The starting design was a nanobody (VHH) set against a largely helical face of a DUF86 domain-containing protein from Actinomycetota.

Target sequence: MDRKIAKELLHIQGWLERADEIARDGQDTYNRDGLRQEAGDSVMMKIGEAANRFSRLGFVAPERVDWADAVANRNWLIHQYDEIDRELTWTTLVRDLPEWRDALSITFADATAELDET

Starting nanobody: DVQLVESGGGLVQPGGSLRLSCAASGFTIRDYKMGWFRQAPGKEREFIGTIYPSGGGTLYAVSEKGRFTISRDNSKNTLYLQMNSLRPEDTAVYYCARLPKFGAHRSLGYWGQGTLVTVSS

The two are predicted to dock like this:
């Protein structure tokens, strides 16, 4: 595994862990807290930027992960910030990002091993 | 080609029930996040709920009061919305959608043309 890819994967891991923190106190808390909403948007934009770099490098996502989904969402968040659907964002934070975390778990372990072996 | 075709809309009395269908083609609904939305005249499109790939369950909008149930039949590649105890306020065009996992904006999905539900005496 390329060390640049490994470092970027560990950034994604950290952002996915942050998404769990944002969602942990439930939907009512998320809906009332503009800081959580903005943090969730930031996490999704950062993941989308990393996904775009992986697509350009030809780094193939494991099954159940699609870089293009994250890239498209990031492009929308940047261009149409006033039109964010908080119900769809919530479903992403509470179900879809945890699924990504699980699907990438072996990939993250490989990235950690790559960076530790030097 | 990805296509979604809603059916089962119509005129129904208050208190009645209706089941909407969404026939999918060009993809296998078993593998995708799917959702139902509605749009009343003069309003923005409103999220009803979403259903996840097999075993993932459903999520409903906070405003949903348990009158609506989303299900799918993978053998028929069809999504359903069961609506009970219908009220005049439920009058809307109902849409099904294939949703991306990163769905901050509804324009990221694939949409059907909608089916009209009118609840009136």
């Amino acid at each position: 595994m390329d060390r640049k890819i490994a470092k970027e994967l560990l950034h994604i891991q950290g952002w996915l862990e942050r998404a769990d923190e944002i969602a942990r106190d439930g939907q009512d808390t998320y809906n009332r807290d503009g800081l959580r909403q903005e943090a969730g948007d930031s996490v999704m934009m950062k993941i989308g930027e990393a996904a775009n770099r992986f697509s350009r490098l030809g780094f193939v996502a494991p099954e159940r992960v699609d870089w293009a989904d994250a890239v498209a969402n990031r492009n929308w968040l940047i261009h149409q910030y006033d039109e964010i659907d908080r119900e769809l964002t919530w479903t992403t934070l509470v179900r879809d990002l945890p699924e990504w975390r699980d699907a990438l778990s072996i990939t993250f372990a490989d990235a950690t091993a790559e960076l530790d072996e030097t | 080609d990805v296509q979604l075709v809603e059916s089962g809309g119509g005129l129904v009395q208050p208190g009645g029930s209706l089941r909407l269908s969404c026939a999918a083609s060009g993809f296998t609904i078993r593998d995708y996040k799917m959702g139902w939305f509605r749009q009343a005249p003069g309003k923005e499109r409103e999220f009803i709920g979403t259903i996840y790939p097999s075993g993932g369950g459903t999520l409903y909008a906070v405003s949903e009061k348990g009158r609506f149930t989303i299900s799918r039949d993978n053998s028929k590649n069809t999504l359903y919305l069961q609506m009970n105890s219908l009220r005049p306020e439920d009058t809307a065009v109902y849409y099904c959608a294939r949703l991306p996992k990163f769905g901050a904006h509804r324009s990221l999905g694939y949409w059907g043309q909608g089916t009209l539900v009118t609840v009136s005496s």

All structures and effects on binding were computed, and none was measured. Residues are numbered sequentially along each chain, not by an antibody scheme.

The nanobody used all three binding loops. Lys33 in CDR1 and Tyr52 in CDR2 met the target helix carrying Thr91, Arg95 and Asp96. In CDR3, Phe102 lay among target Ala70, Leu97, Trp100 and their polar neighbours, while the following residues reached target Asn73, Trp76 and Asp85. Framework residues Phe47 and Val62 rested on target Glu87 and Gln27, respectively. Each mutant was compared with the parent sequence, meaning the best design at that point.

## Mutant 1: positions 52 and 102

The pair p.Tyr52Trp and p.Phe102Arg scored far below the starting design, and no reliable pose emerged. Tyr52 had hydrogen-bonded to target Asp96 and the Thr91 backbone, while Phe102 occupied a partly hydrophobic pocket. Extra bulk at the first site or buried charge at the second could have been responsible.

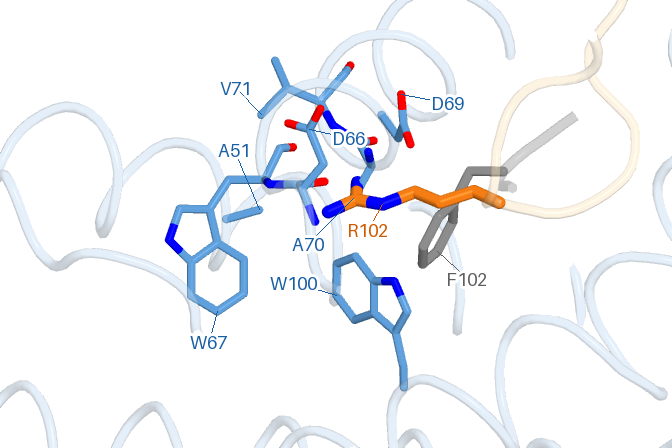
p.Phe102Arg overlaid on the parent pose near target Asp69, Ala70 and Trp100, with the old side chain gray, the new orange and target residues blue. Throughout, dashed lines are the polar contacts of just the one model drawn; a bond that most other predictions lack is treated as absent in the text.

## Mutant 2: position 106

With p.Arg106Ala, predicted binding was stronger, and the mutation was carried forward. This CDR3 arginine had formed a salt bridge with target Asp85, whereas alanine only grazed target Leu88. Binder His105 also lost a hydrogen bond, so the contacts did not explain the gain.

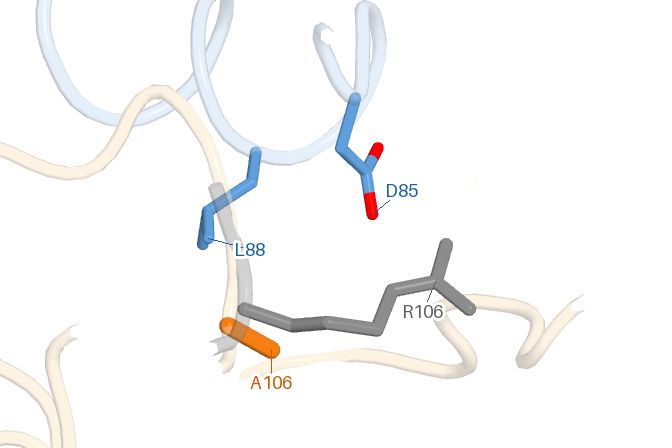
p.Arg106Ala with target Asp85 and Leu88.

## Mutant 3: positions 104 and 107

Combining p.Ala104Ser and p.Ser107Pro gave a better predicted binder, and both joined the parent sequence. Ser104 kept the backbone hydrogen bonds to target Asn73 and Asp85, and its hydroxyl added one to Asn73. Pro107 gave up serine's contact with target Trp76 but may have stiffened CDR3. Neither mutation could be credited alone.

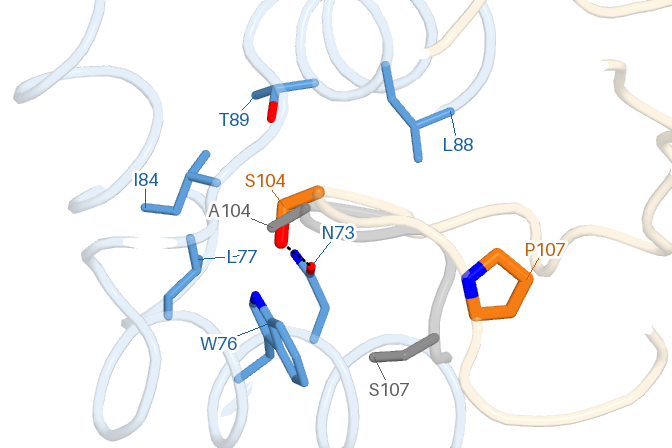
p.Ala104Ser and p.Ser107Pro near target Asn73, Trp76 and Leu77.

## Mutant 4: positions 52 and 104

Computed binding went down sharply with p.Tyr52His and p.Ser104Asn. Histidine still lay against target Arg95 but lacked tyrosine's hydrogen bonds, and Asn104 lost the bonds to target Asn73 and Asp85. Both replacements were polar, which suggested that reach and geometry mattered beyond the mere ability to hydrogen-bond.

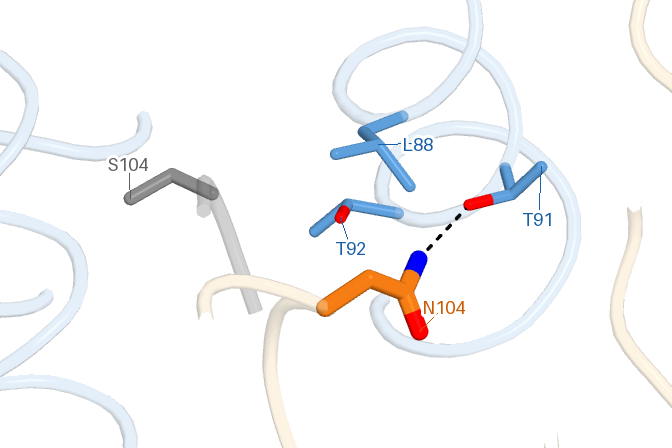
p.Ser104Asn near target Leu88, Thr91 and Thr92, with the parent overlaid on the new pose.

## Mutant 5: position 103

The p.Gly103Pro mutant was a much poorer predicted binder. Glycine's backbone had hydrogen-bonded to target Thr92, while proline leaned on target Leu88 instead. Proline has no amide hydrogen and restricts backbone angles, and either property could have disrupted this part of CDR3.

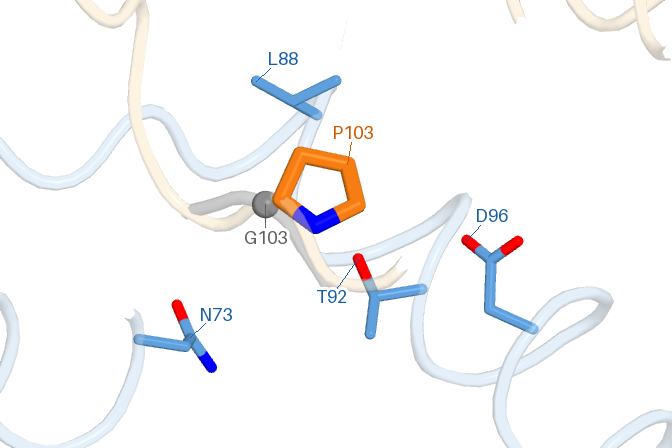
p.Gly103Pro among target Asn73, Leu88, Thr92 and Asp96.

## Mutant 6: position 57

Predicted binding was weaker after p.Gly57Arg. This CDR2 glycine had only brushed target Arg95. Arginine made fuller contact but brought two positive charges together, and repulsion or the loss of glycine's flexibility may have outweighed the added packing.

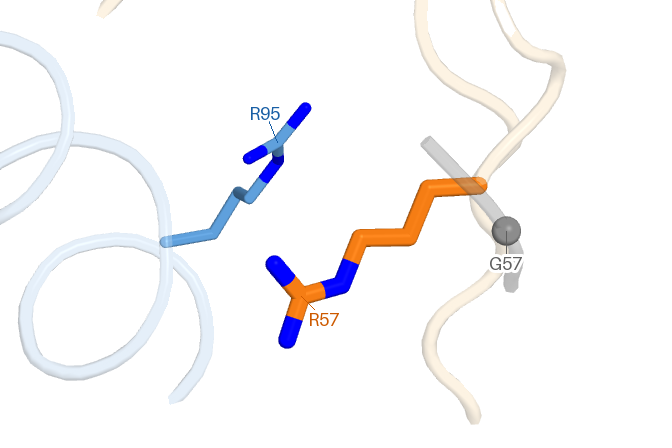
p.Gly57Arg beside target Arg95.

## Mutant 7: positions 57 and 101

Together, p.Gly57Tyr and p.Lys101Asn scored far below the parent sequence. Tyr57 settled against target Arg95. In CDR3, Lys101 had contacted target Thr92 and Asp96 and formed a salt bridge with Glu99; asparagine instead made a backbone hydrogen bond to target Asp69. The nanobody also shifted, so the cost may have been spread across the interface.

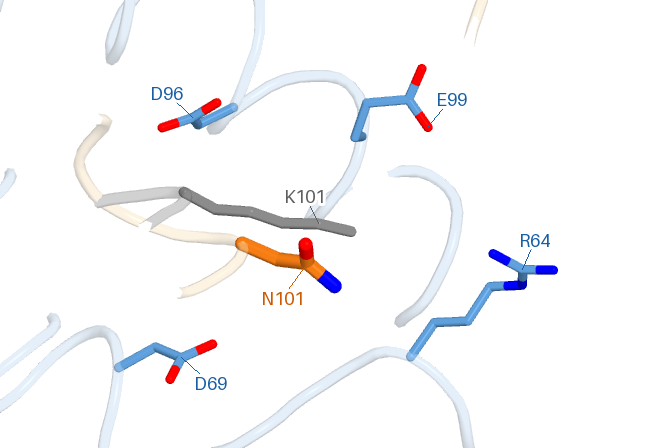
p.Lys101Asn with target Arg64, Asp69, Asp96 and Glu99.

## Mutant 8: positions 52 and 102

Introducing p.Tyr52Gln and p.Phe102Gly made predicted binding much weaker and left the pose uncertain. Both aromatic rings were gone, one from beside target Arg95 and one from the pocket at target Leu97 and Trp100. Glycine presumably left that pocket empty, though its share of the loss was unknown.

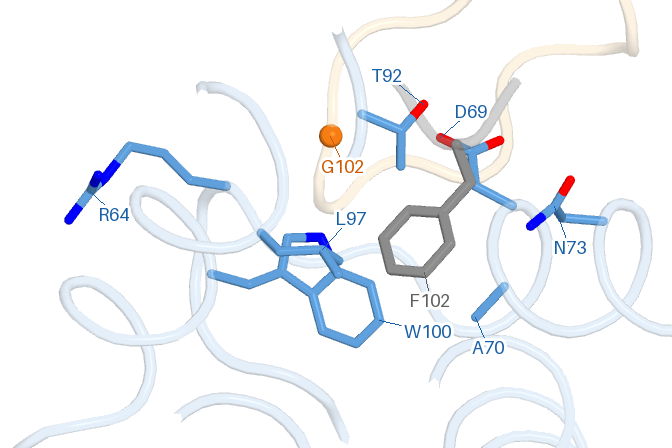
p.Phe102Gly overlaid on the parent pose near target Ala70, Leu97 and Trp100.

## Mutant 9: position 100

The mutation p.Pro100Arg sent computed binding steeply down. Proline had scarcely met target Asp69, whereas arginine formed salt bridges with target Asp96 and Glu99. However, it also approached the positive target Arg95, the pose moved, and several contacts with target Thr91 vanished. Proline may have served mainly to shape CDR3.

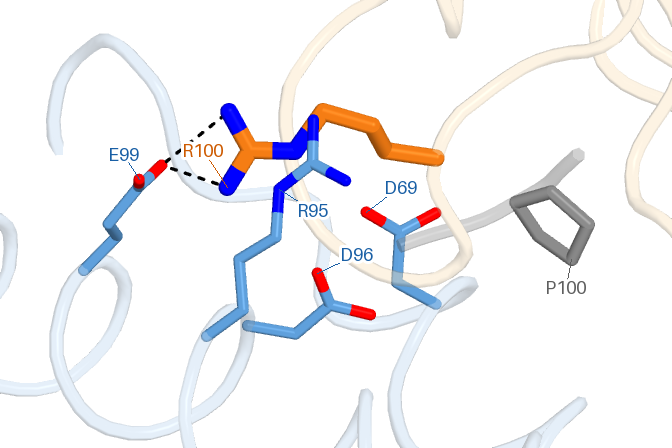
p.Pro100Arg with target Asp69, Arg95, Asp96 and Glu99.

## Mutant 10: position 108

A poorer predicted binder resulted from p.Leu108His. Leucine, late in CDR3, had rested on target Trp76, but histidine found no lasting partner. Binder Phe47 and Thr50 also lost their packing against target Thr91. A nonpolar side chain probably suited the tryptophan surface better.

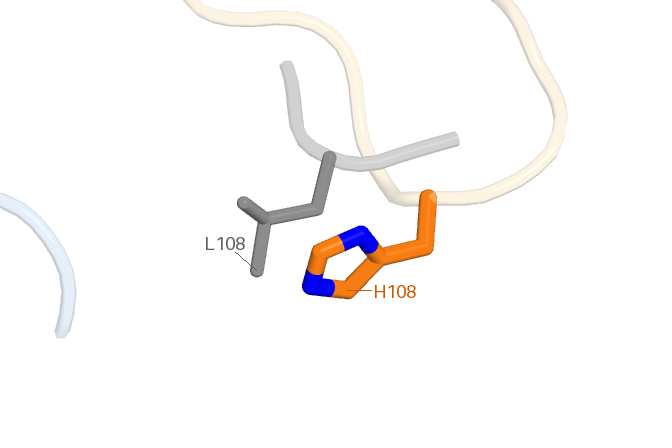
p.Leu108His, with the parent overlaid on the new pose and no target residue near enough to draw.

## Mutant 11: positions 52 and 101

With p.Tyr52Ser and p.Lys101Leu, the nanobody scored far below the parent sequence. It adopted a different pose, in which Ser52 made no stable contact. Leu101, unable to replace lysine's salt bridge to target Glu99, lay against target Ala72, Asn73 and Trp76. Either mutation could have driven the rearrangement.

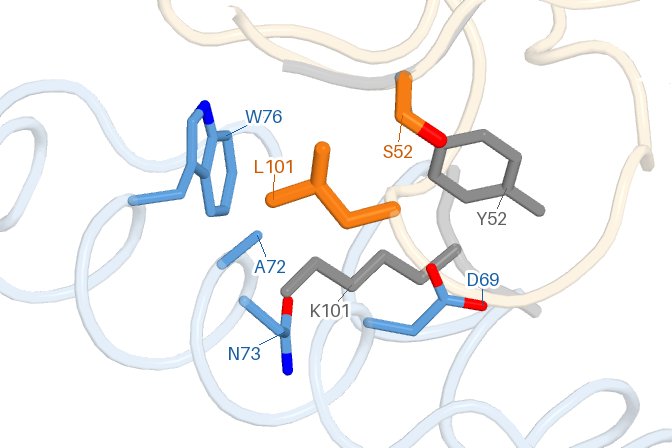
p.Lys101Leu and p.Tyr52Ser with target Ala72, Asn73 and Trp76, the parent overlaid on the new pose.

## Mutant 12: position 52

On its own, p.Tyr52Ser gave far weaker predicted binding, with no dependable pose. This isolated the value of the tyrosine. Serine retained a hydroxyl but was probably too short to reach target Thr91 and Asp96, and had no ring to lay against target Arg95.

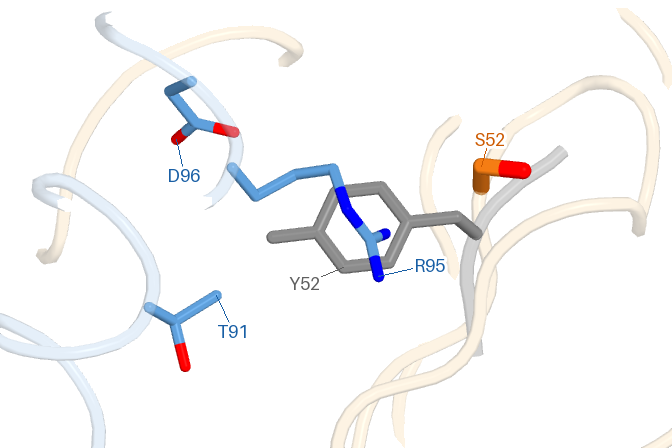
p.Tyr52Ser with target Thr91, Arg95 and Asp96.

## Mutant 13: position 102

Computed binding fell a long way with p.Phe102Pro, and the nanobody could not be placed reliably. Phenylalanine's partners had included the nonpolar target residues Ile47, Ala70, Leu97 and Trp100. Proline's small ring likely could not span them and may also have distorted the loop.

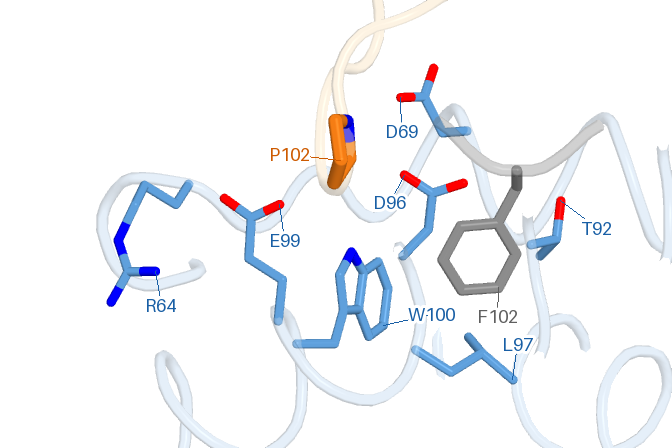
p.Phe102Pro overlaid on the parent pose near target Asp69, Leu97 and Trp100.

## Mutant 14: position 33

The CDR1 mutation p.Lys33Phe produced a far poorer predicted binder without a well-defined pose. Lysine had hydrogen-bonded to target Thr91 and paired with target Asp96. Phenylalanine could do neither, and plausibly crowded the aspartate without balancing its charge.

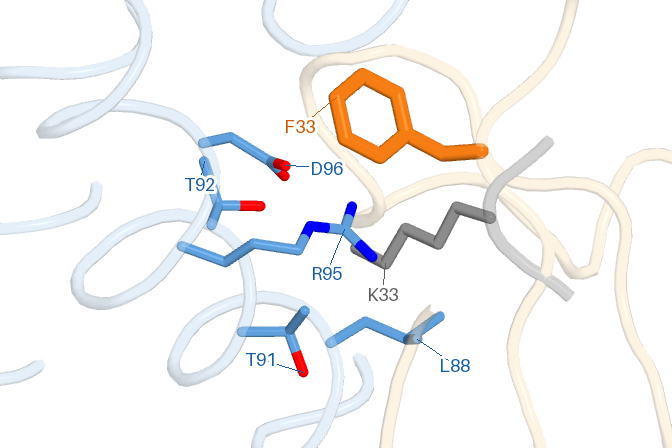
p.Lys33Phe near target Thr91, Thr92 and Asp96.

## Mutant 15: positions 101 and 102

The adjacent mutations p.Lys101His and p.Phe102Thr scored far below the parent sequence and yielded no trustworthy pose. Histidine, usually neutral, was an unlikely substitute in the salt bridge to target Glu99. Threonine offered much less surface than phenylalanine to target Leu97 and Trp100. Their effects could not be separated.

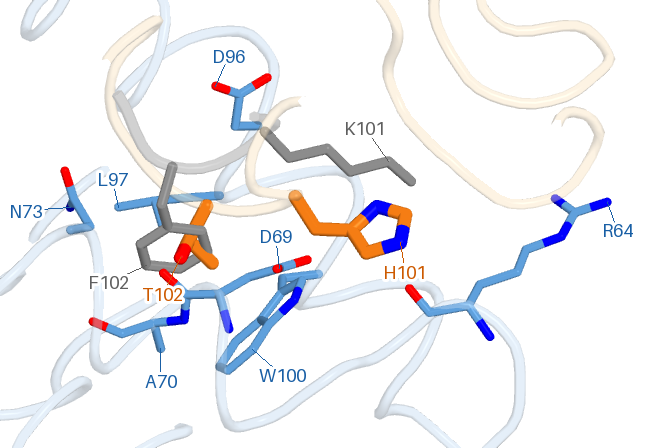
p.Lys101His and p.Phe102Thr near target Asp69, Asp96, Leu97 and Trp100.

## Mutant 16: positions 33 and 102

Predicted binding was much weaker with p.Lys33Gly and p.Phe102Tyr, and the pose was unresolved. Glycine removed the charge facing target Asp96, while tyrosine added a hydroxyl to the ring that had met target Leu97 and Trp100. Losing the lysine might have sufficed, so the pocket's tolerance for tyrosine remained open.

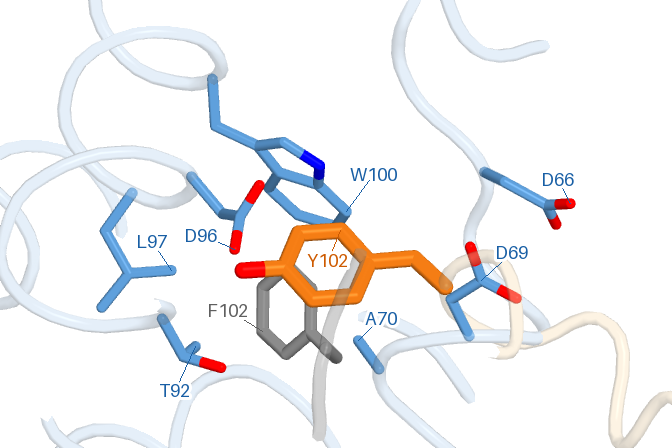
p.Phe102Tyr overlaid on the parent pose near target Ala70, Leu97 and Trp100.

## Mutant 17: position 55

Computed binding went up sharply with p.Gly55Asp, which entered the parent sequence. Glycine had made no persistent contact, whereas aspartate formed a salt bridge from CDR2 to target Arg95, the likely source of the gain. Binder Gly103 and Ser104 also gained contacts. Binder Lys33 and Tyr52 lost their hydrogen bonds to target Thr91, suggesting that those bonds were dispensable.

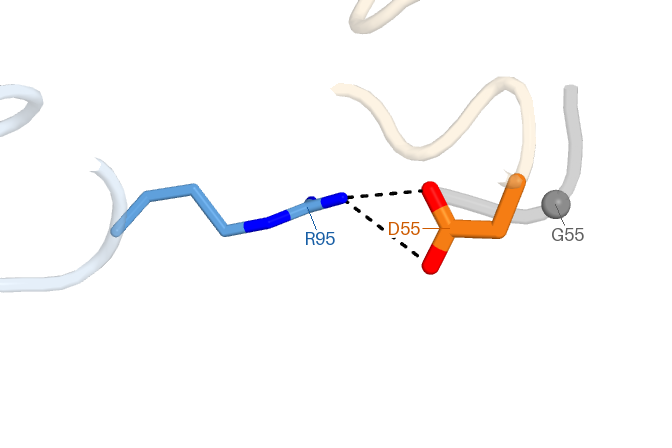
p.Gly55Asp beside target Arg95.

## Mutant 18: position 101

The p.Lys101Tyr mutant scored below the new parent sequence. By then, Lys101 only skimmed target Asp69 and Asp96. Tyrosine lay against target Arg64 and made a backbone hydrogen bond to Asp69, but binder Phe47, Thr50 and Tyr60 lost contacts. The local gains may have come at the expense of the wider fit.

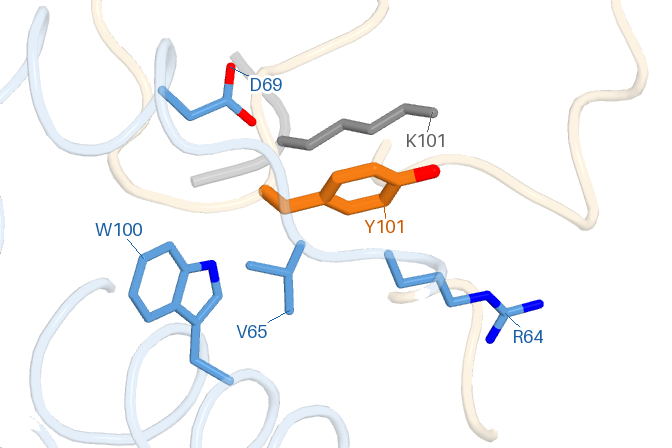
p.Lys101Tyr with target Arg64, Val65, Asp69 and Trp100.

## Mutant 19: position 59

After p.Leu59His, predicted binding was far weaker. Both side chains touched target Thr91 from CDR2, so that contact alone did not explain the drop. Binder Phe47 and Thr50 lost their packing on the same threonine, hinting that the polar ring disturbed a snug cluster.

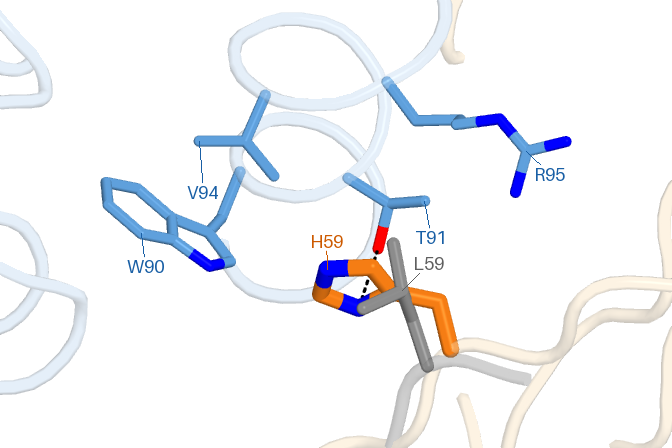
p.Leu59His near target Trp90, Thr91, Val94 and Arg95.

## What the predictions favored

The best design carried p.Gly55Asp, p.Ala104Ser, p.Arg106Ala and p.Ser107Pro. It scored far above the start and had a confidently modelled interface.

Final nanobody: DVQLVESGGGLVQPGGSLRLSCAASGFTIRDYKMGWFRQAPGKEREFIGTIYPSDGGTLYAVSEKGRFTISRDNSKNTLYLQMNSLRPEDTAVYYCARLPKFGSHAPLGYWGQGTLVTVSS

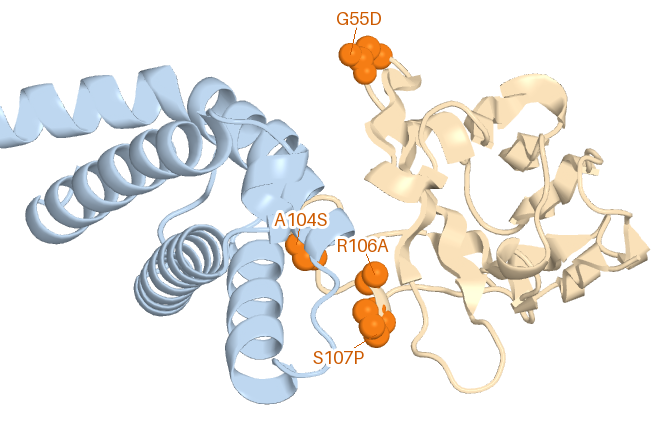
The final complex, with the target pale blue, the binder pale orange and side chains that differ from the start as orange spheres.

The predictions favored a binder that complemented target Arg95 and Asp96, with an acidic Asp55 for the arginine, a basic Lys33 for the aspartate, and Tyr52 offering its ring to one and a hydrogen bond to the other. They also favored aromatic Phe102 in the pocket at target Ala70, Leu97 and Trp100, and nonpolar leucines at binder positions 59 and 108. CDR3 did best with Pro100, Lys101 and Gly103 retained, a small alanine at 106, and Ser104 and Pro107 as a pair.

They disfavored shrinking binder Tyr52, putting proline at 102 or 103, trading Lys33 for a hydrophobic ring, replacing either leucine with histidine, and bringing arginine close to target Arg95. New contacts, even salt bridges, did not improve predicted binding in mutants whose overall pose moved.